Mutational analysis of a minibinder against a Nocardia DUF4254 protein

The target is a DUF4254 domain-containing protein from Nocardia.

Target sequence: MIGGPLLWFARDLAVLHERRFDGADLREIDCRRGELVLAMDDWVLRSVRQHRVGSALHTETIGAVIDRLAEASVRAHSALMTLSANDDVLHGAWHRLAELADGYDDLVRDVLAGRRRLPEW

Starting binder sequence: DDEEEVEEFLKNAKFILRIAALAIFFGLDDDDDDDDDDDEEEEEEKIQEYIDKLAKAFEEYFGEDPDDVREELEEAYEDYKEEFA

Here is the predicted structure of the unmutated complex.
Amino acid sequence: MIGGPLLWFARDLAVLHERRFDGADLREIDCRRGELVLAMDDWVLRSVRQHRVGSALHTETIGAVIDRLAEASVRAHSALMTLSANDDVLHGAWHRLAELADGYDDLVRDVLAGRRRLPEW
Amino acid sequence: DDEEEVEEFLKNAKFILRIAALAIFFGLDDDDDDDDDDDEEEEEEKIQEYIDKLAKAFEEYFGEDPDDVREELEEAYEDYKEEFA
């Protein structure tokens, strides 16, 4: 099992998206979600060296990318627990999740290779 | 030590999503609330059913080996029990 601060950020974000999906207090949840996104962005920018020469700017922060992954995970989880294996909504939710995960892997690989850089805003 | 954290961050999103999805599932069950102390056997059956479904989904949509996914999810379940014990 691999643990670390980023995994805990992602877990906490996913819990917040589950509560938001179920209709909990949206104002408090969105505030906490924004705080987690900013903390993840700050941690990543301090931990990952980025090269400017030849890199293309990716326009979303890494925290925003992970936030979208967490939301897609909640939707896929809900579908998996409530729908039949042949339901089109289940297939669509998991396909979307797989697409977002591939994009995350590509982004991280490109950033580490110096082909892309993350925004610092 | 921060090298290992960076490398874990840089592992593919499939690993992150498997752990986060399992943690979300456990958090959802806790929100139902209930401290009925007689539901532990039923909860264990739900967790095993979820692990089975998730391993199949990761195999179908991510191409992951379901035995590897199950092993990771069962280890995460043991970690969850220690945190919430």
């Amino acid at each position: 099992m691999i643990g670390g601060p980023l995994l805990w950020f992602a877990r906490d974000l996913a819990v917040l998206h589950e509560r938001r999906f179920d209709g909990a207090d949206l104002r408090e949840i969105d505030c906490r979600r924004g705080e987690l996104v900013l903390a993840m962005d700050d941690w990543v920018l301090r931990s990952v060296r980025q090269h400017r020469v030849g890199s293309a700017l990716h326009t979303e922060t890494i925290g925003a990318v992970i936030d979208r992954l967490a939301e897609a995970s909640v939707r896929a989880h809900s579908a998996l627990m409530t729908l039949s294996a042949n339901d089109d909504v289940l297939h669509g939710a998991w396909h979307r999740l797989a697409e977002l995960a591939d994009g995350y892997d590509d982004l991280v690989r490109d950033v580490l290779a110096g082909r892309r850089r993350l925004p610092e805003w | 030590d921060d090298e290992e954290e960076v490398e874990e961050f840089l592992k593919n999103a499939k690993f992150i999503l498997r752990i986060a999805a399992l943690a979300i599932f456990f958090g959802l069950d806790d929100d139902d609330d209930d401290d009925d102390d007689d539901d532990e056997e039923e909860e264990e059956e739900k967790i095993q059913e979820y692990i089975d479904k998730l391993a199949k989904a990761f195999e179908e949509y991510f191409g992951e080996d379901p035995d590897d996914v199950r092993e990771e999810l069962e280890e995460a379940y043991e970690d969850y029990k220690e945190e919430f014990a």

All structures and binding outcomes described here are predictions, with no affinity measurements behind them.

The first round applies E8A/F25I to the starting binder, the initial reference, and predicted binding is essentially unchanged. Binder position 8 has no lasting contact either way. In helix 2, Ile25 gives up the packing of Phe25 against target His77 and Met81, which suggests that this ring is dispensable.

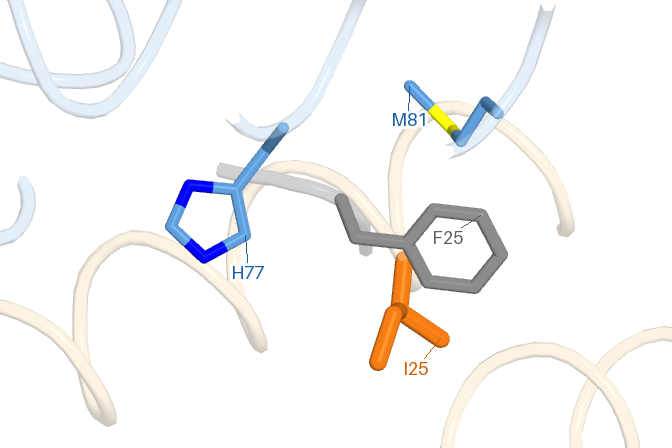
F25I near target His77 and Met81, with the old side chain gray, the new one orange and target residues blue. Dashes in these pictures mark polar contacts in a single prediction; the text counts only contacts that most of the models share.

With D31E/K53F, computed binding goes down. In the reference, binder Asp31 pairs with target Arg19 near the like-charged Glu18, and binder Lys53 rests on target Leu80. The mutant cannot be placed reliably, so contacts cannot explain the loss.

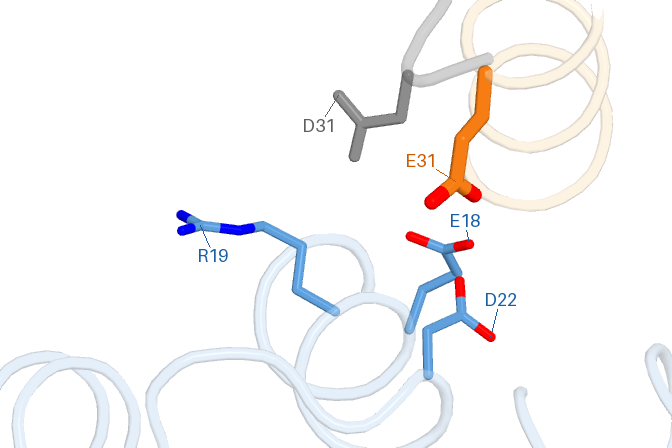
D31E with target Glu18, Arg19 and Asp22.

Round three, K11M/A13Y, scores level with the reference. Binder Tyr13, in helix 2, still lies against target Ala101 and Tyr104 but lacks the backbone hydrogen bond to Asp105. Binder Met11 loses only a glancing contact with that aspartate.

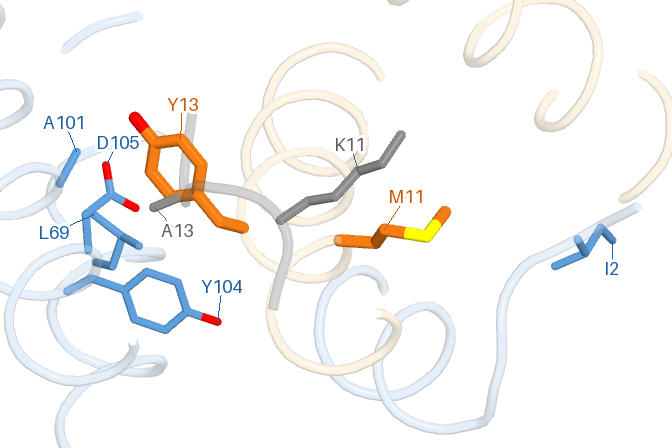
A13Y and K11M with target Ala101, Tyr104 and Asp105.

A57F/E75D leaves computed binding about the same. In helix 3, binder Phe57 extends beyond target Leu80 and Trp94 to Leu90 and His91, while binder position 75 stays off the interface. The broader packing brings no evident benefit.

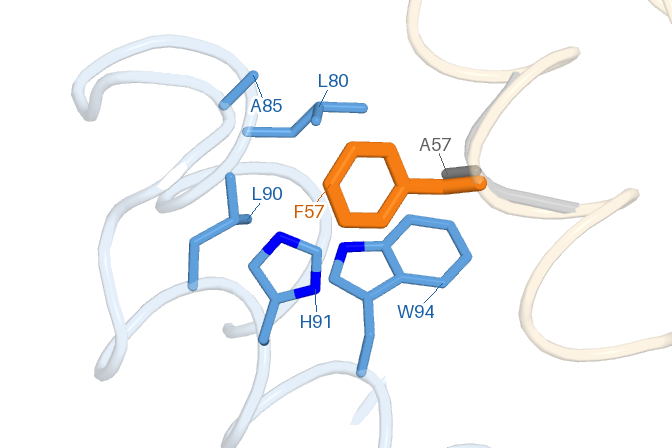
A57F with target Leu80, Leu90, His91 and Trp94.

For A13S/F15Y, predicted binding holds steady. Binder Ser13 hydrogen bonds to target Asp105 but leaves Ala101, and binder Tyr15 meets target Ile2 as phenylalanine did, so the interactions are largely conserved.

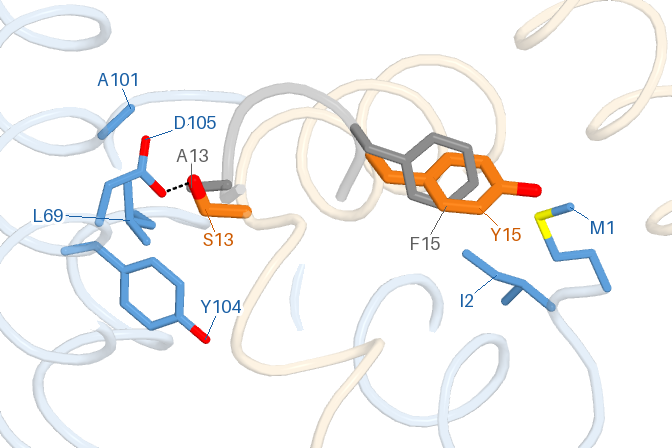
A13S and F15Y with target Ile2, Tyr104 and Asp105.

Round six, F9W/L17R/E83M, scores on a par with the reference. The binder shifts, and its Trp9 trades target Leu6 for Val44, Val48, Ile62 and Val108. Binder Met83 settles on target Trp8, while binder Arg17 loses the leucine's hold on target Leu69 and Leu97. Gains and losses may cancel.

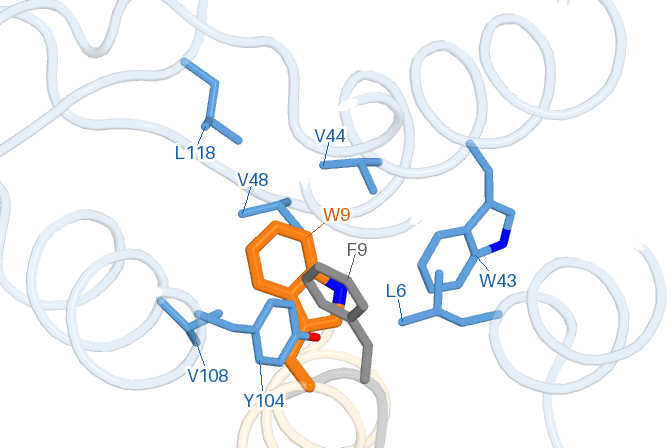
F9W with target Leu6, Val44, Val48 and Val108.

The A23E/F25S mutant is expected to bind about as well as the reference. Binder Glu23 turns packing against target Arg11 into a salt bridge, while binder Ser25 only grazes target Met81. The bridge may offset the missing ring, or neither may matter much.

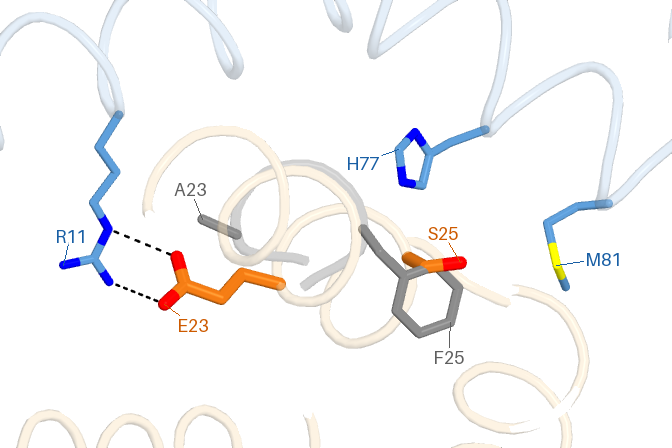
A23E and F25S with target Arg11, His77 and Met81.

E5M/L17M makes no appreciable difference to computed binding. Binder Met5 loses faint contacts with target Pro5 and Trp43. Binder Met17 merely brushes target Leu69, Ser73 and His77, again suggesting that the leucine's packing is not essential.

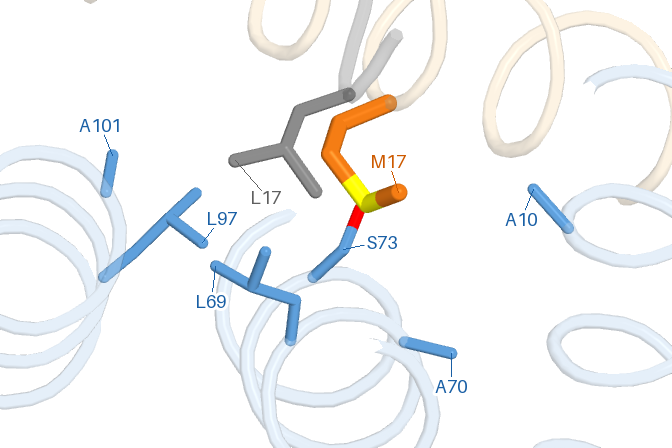
L17M with target Leu69, Ser73 and Leu97.

In round nine, K11S/I19L, predicted binding stays about level. Binder Ser11 is unengaged, and Leu19 exchanges packing against target Leu7 for a light touch on Ala10. The binder shifts, gaining contact with target Val15 while shedding some with Arg11, Ala14 and Glu18.

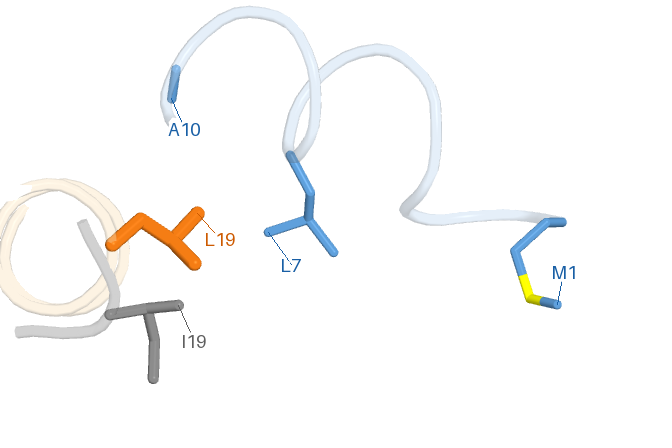
I19L with target Met1, Leu7 and Ala10.

E5I/F9W scores much like the reference, which is still the starting design. Binder Ile5 finds no stable partner, and Trp9 now lies against target Gly3 instead of the hydrophobic cluster of round six. Its placement seems to depend on the accompanying mutations.

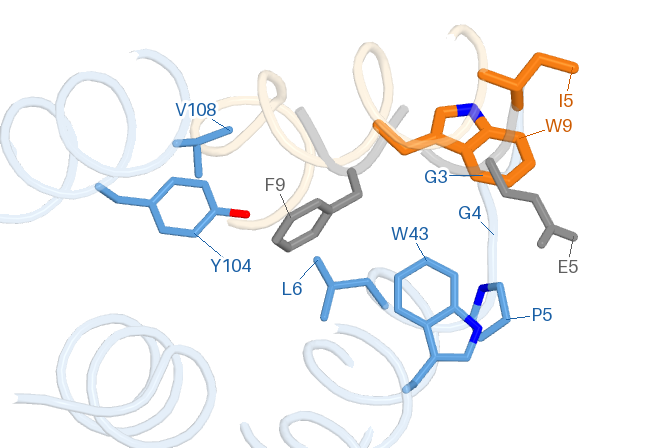
F9W and E5I with target Gly3, Pro5, Leu6 and Trp43.

With D1S/E4K/A20F, computed binding goes up, and this design becomes the reference. Binder positions 1 and 4 remain off the interface. In helix 2, however, Ala20 only skimmed target Ala10 and Ala14, whereas Phe20 fits against both and reaches target Leu69, Ala70 and Ser73. These mostly small residues appear to leave a hollow that a ring can fill. Its burial is the likeliest source of the gain, although the mutation is not tested alone.

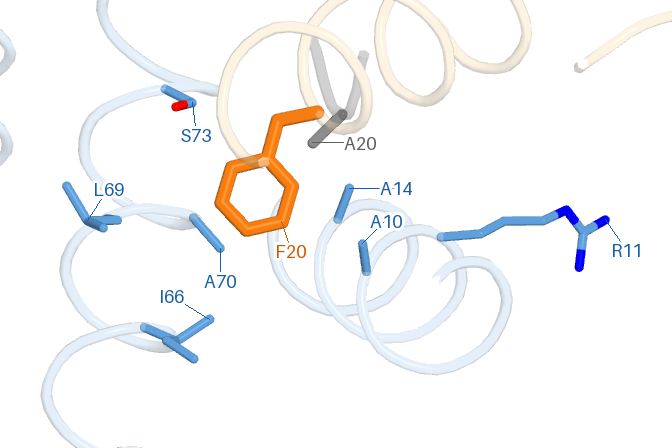
A20F with target Ala10, Ala14, Leu69, Ala70 and Ser73.

Round twelve, E7I/G27E, scores above the new reference, and both mutations are kept. Binder Ile7 retains target Leu112 and adds Val48, nonpolar partners suited to isoleucine. Binder Glu27 supplies a side chain where glycine had none, lying along target Glu18 and forming a salt bridge with Arg19. Glutamate also favors a helix more than glycine does, so either mutation could contribute.

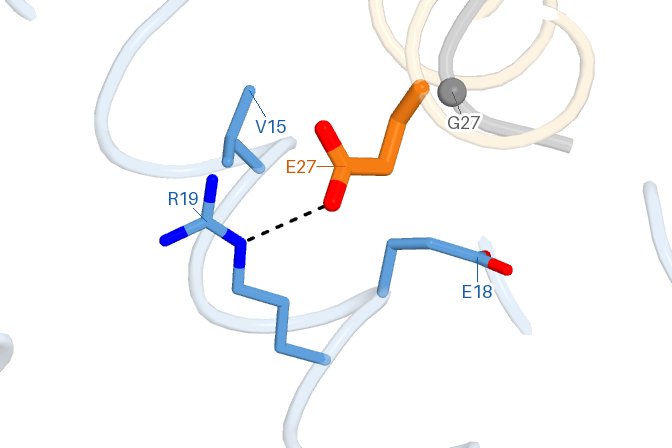
G27E with target Val15, Glu18 and Arg19.

Predicted binding is stronger with D31K/A76L, which is carried forward. Binder Asp31 by now sits near target Asp22, and lysine replaces that like-charge encounter with a light contact between opposite charges. Relief of repulsion is a plausible cause. Binder Leu76 in helix 4 has no lasting target contact, though an indirect effect remains possible.

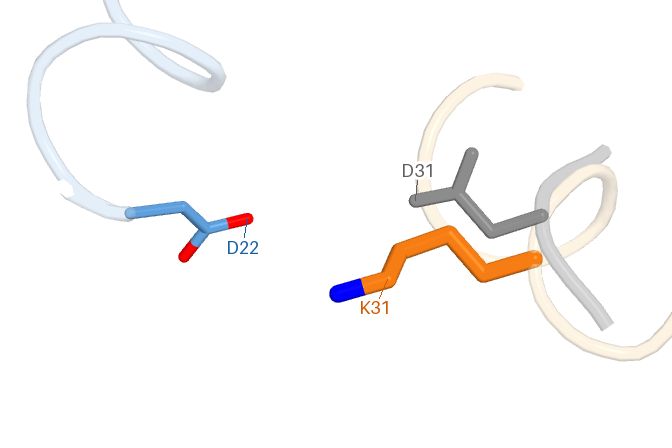
D31K with target Asp22.

E3W/F25T/F62W scores far below the reference. Binder Trp3 moves to target Ser47, losing the glutamate's contact with Val48 and its hydrogen bond to the Arg49 backbone. Binder Val6 and Ile7 also release target Val48, and binder position 25 is unengaged before and after. Binder Trp62 keeps target Trp94, Leu97, Ala98 and Ala101. A loosened helix 1 or an oversized ring at position 62 could be responsible.

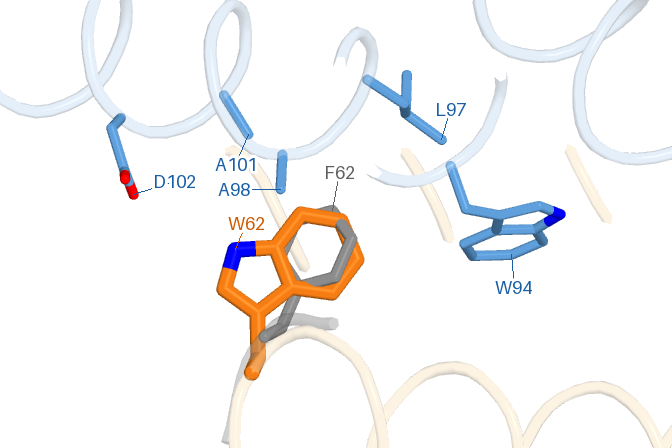
F62W with target Trp94, Leu97, Ala98 and Ala101.

The V6L/A13P mutant is expected to be a stronger binder and takes over as the reference. Binder Leu6 keeps target Trp43 and exchanges Ser47 and Val48 for Met40 and Val44, a more uniformly hydrophobic patch. Binder Pro13 rests against target Tyr104 and Asp105 without the former backbone hydrogen bond. Proline may stiffen the beginning of helix 2, but the two effects cannot be separated.

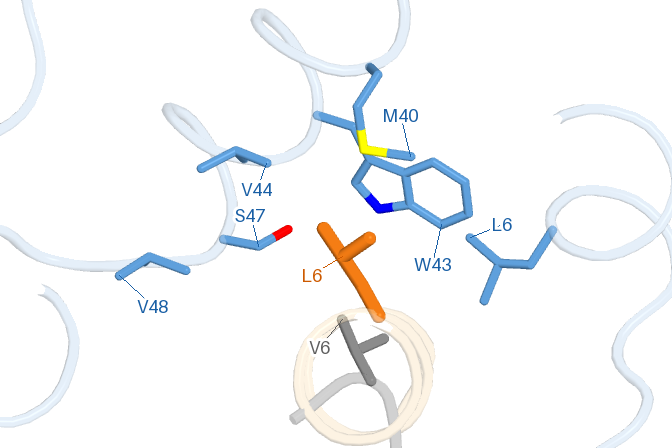
V6L with target Met40, Trp43, Val44, Ser47 and Val48.

In round sixteen, F9I/P13D, computed binding goes down sharply. Binder Asp13 brings a negative charge beside target Asp105, a likely penalty that alanine, tyrosine, serine and proline all avoid. Binder Ile9 keeps target Leu6 but swaps target Phe9 for Gly3, and the binder's own Leu6 leaves target Met40 and Val44, so poorer packing may share the blame.

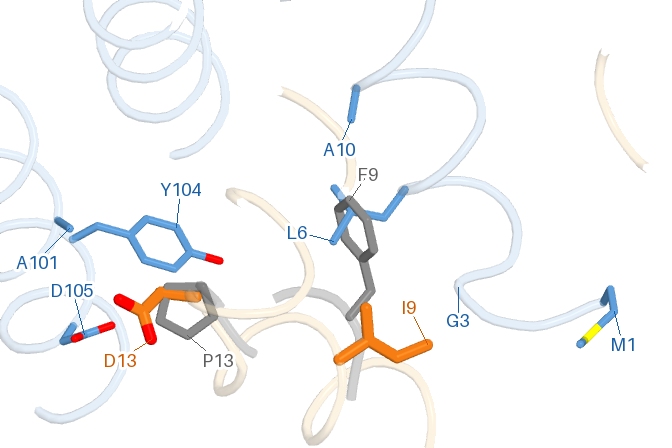
F9I and P13D with target Gly3, Leu6, Tyr104 and Asp105.

F20E/K53H gives much weaker predicted binding. Binder Glu20 retains only target Ser73 from the ring's surroundings, while binder His53 still meets target Leu80. Placing a carboxylate at a largely nonpolar hollow probably accounts for much of the loss.

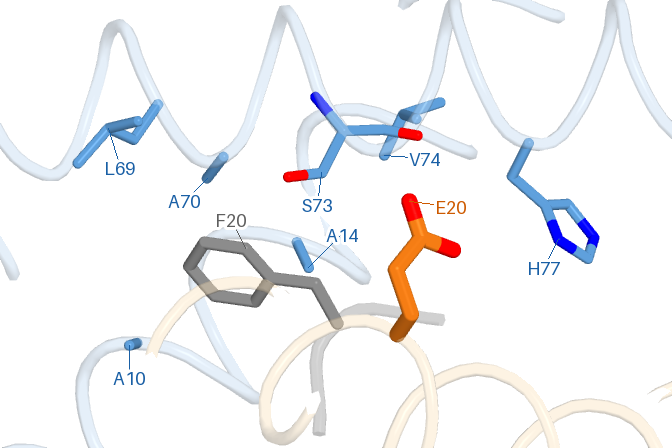
F20E with target Ala10, Ala14, Leu69, Ala70 and Ser73.

Round eighteen, E8K/F15K/F20L, scores far below the reference. Binder Leu20 touches the same target residues as phenylalanine, though it may fill the space less well. Binder Lys15 replaces packing against target Ile2 with a hydrogen bond to its backbone, and binder Lys8 remains unengaged. Losing either ring could matter, and the contacts do not settle which.

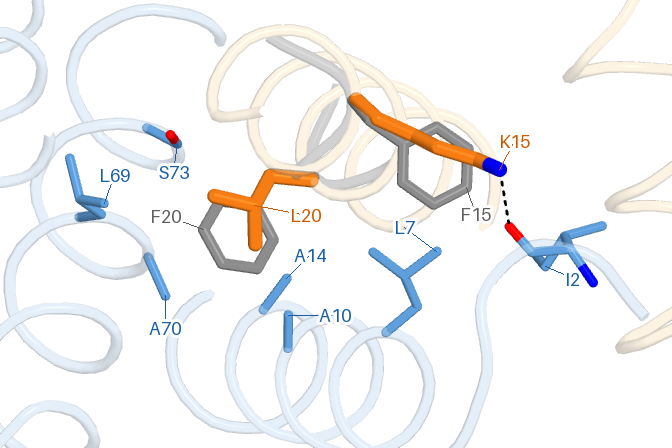
F20L and F15K with target Ile2, Ala10, Ala14 and Leu69.

With E3P/D79E, predicted binding is weaker. Binder Pro3 keeps target Ser47, and binder Glu79 just reaches target Leu7, which explains little. Elsewhere, the charge of binder Glu27 draws close to target Glu18, possibly adding repulsion.

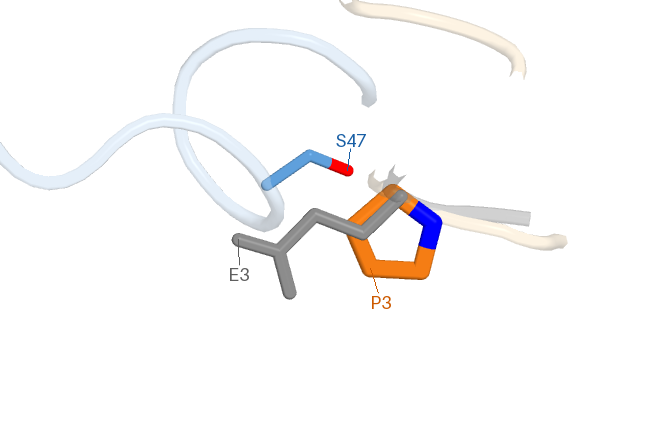
E3P with target Ser47.

The best design is therefore that of round fifteen, which carries D1S/E4K/V6L/E7I/A13P/A20F/G27E/D31K/A76L. Its interface is modelled with confidence, and its predicted binding is far stronger than that of the starting design.

Final binder sequence: SDEKELIEFLKNPKFILRIFALAIFFELDDKDDDDDDDDEEEEEEKIQEYIDKLAKAFEEYFGEDPDDVREELEELYEDYKEEFA

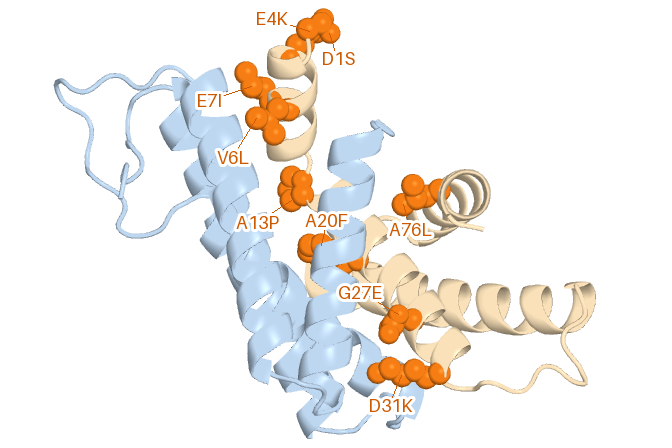
The final complex, with the target pale blue, the binder pale orange and side chains that differ from the start as orange spheres.

Against this target, the predictions favor a broad hydrophobic face accompanied by complementary charges, although every preference is inferred from mutations made in groups. Binder helix 2 does best with phenylalanine at position 20, among target Ala10, Ala14, Leu69, Ala70 and Ser73, and an uncharged residue such as proline at binder position 13. Binder Glu27 pairs with target Arg19, and in the final model binder Lys31 bridges target Glu18 and Asp22. In helix 1, aliphatic side chains at positions 6 and 7 suit the surfaces around target Val44 and Leu112. In helix 3, binder Leu54, Phe58, Tyr61 and Phe62 surround target Trp94, a nonpolar and aromatic cluster inherited from the start and largely untested.

The predictions tolerate changes at binder positions 11, 17 and 25 in the starting design. They disfavor designs that put acidic residues beside target Asp105 or Asp22, replace binder Phe20 with a charged or smaller side chain, or loosen the packing of helix 1. They also suggest caution in removing the rings at binder positions 9 and 15 or enlarging the one at position 62.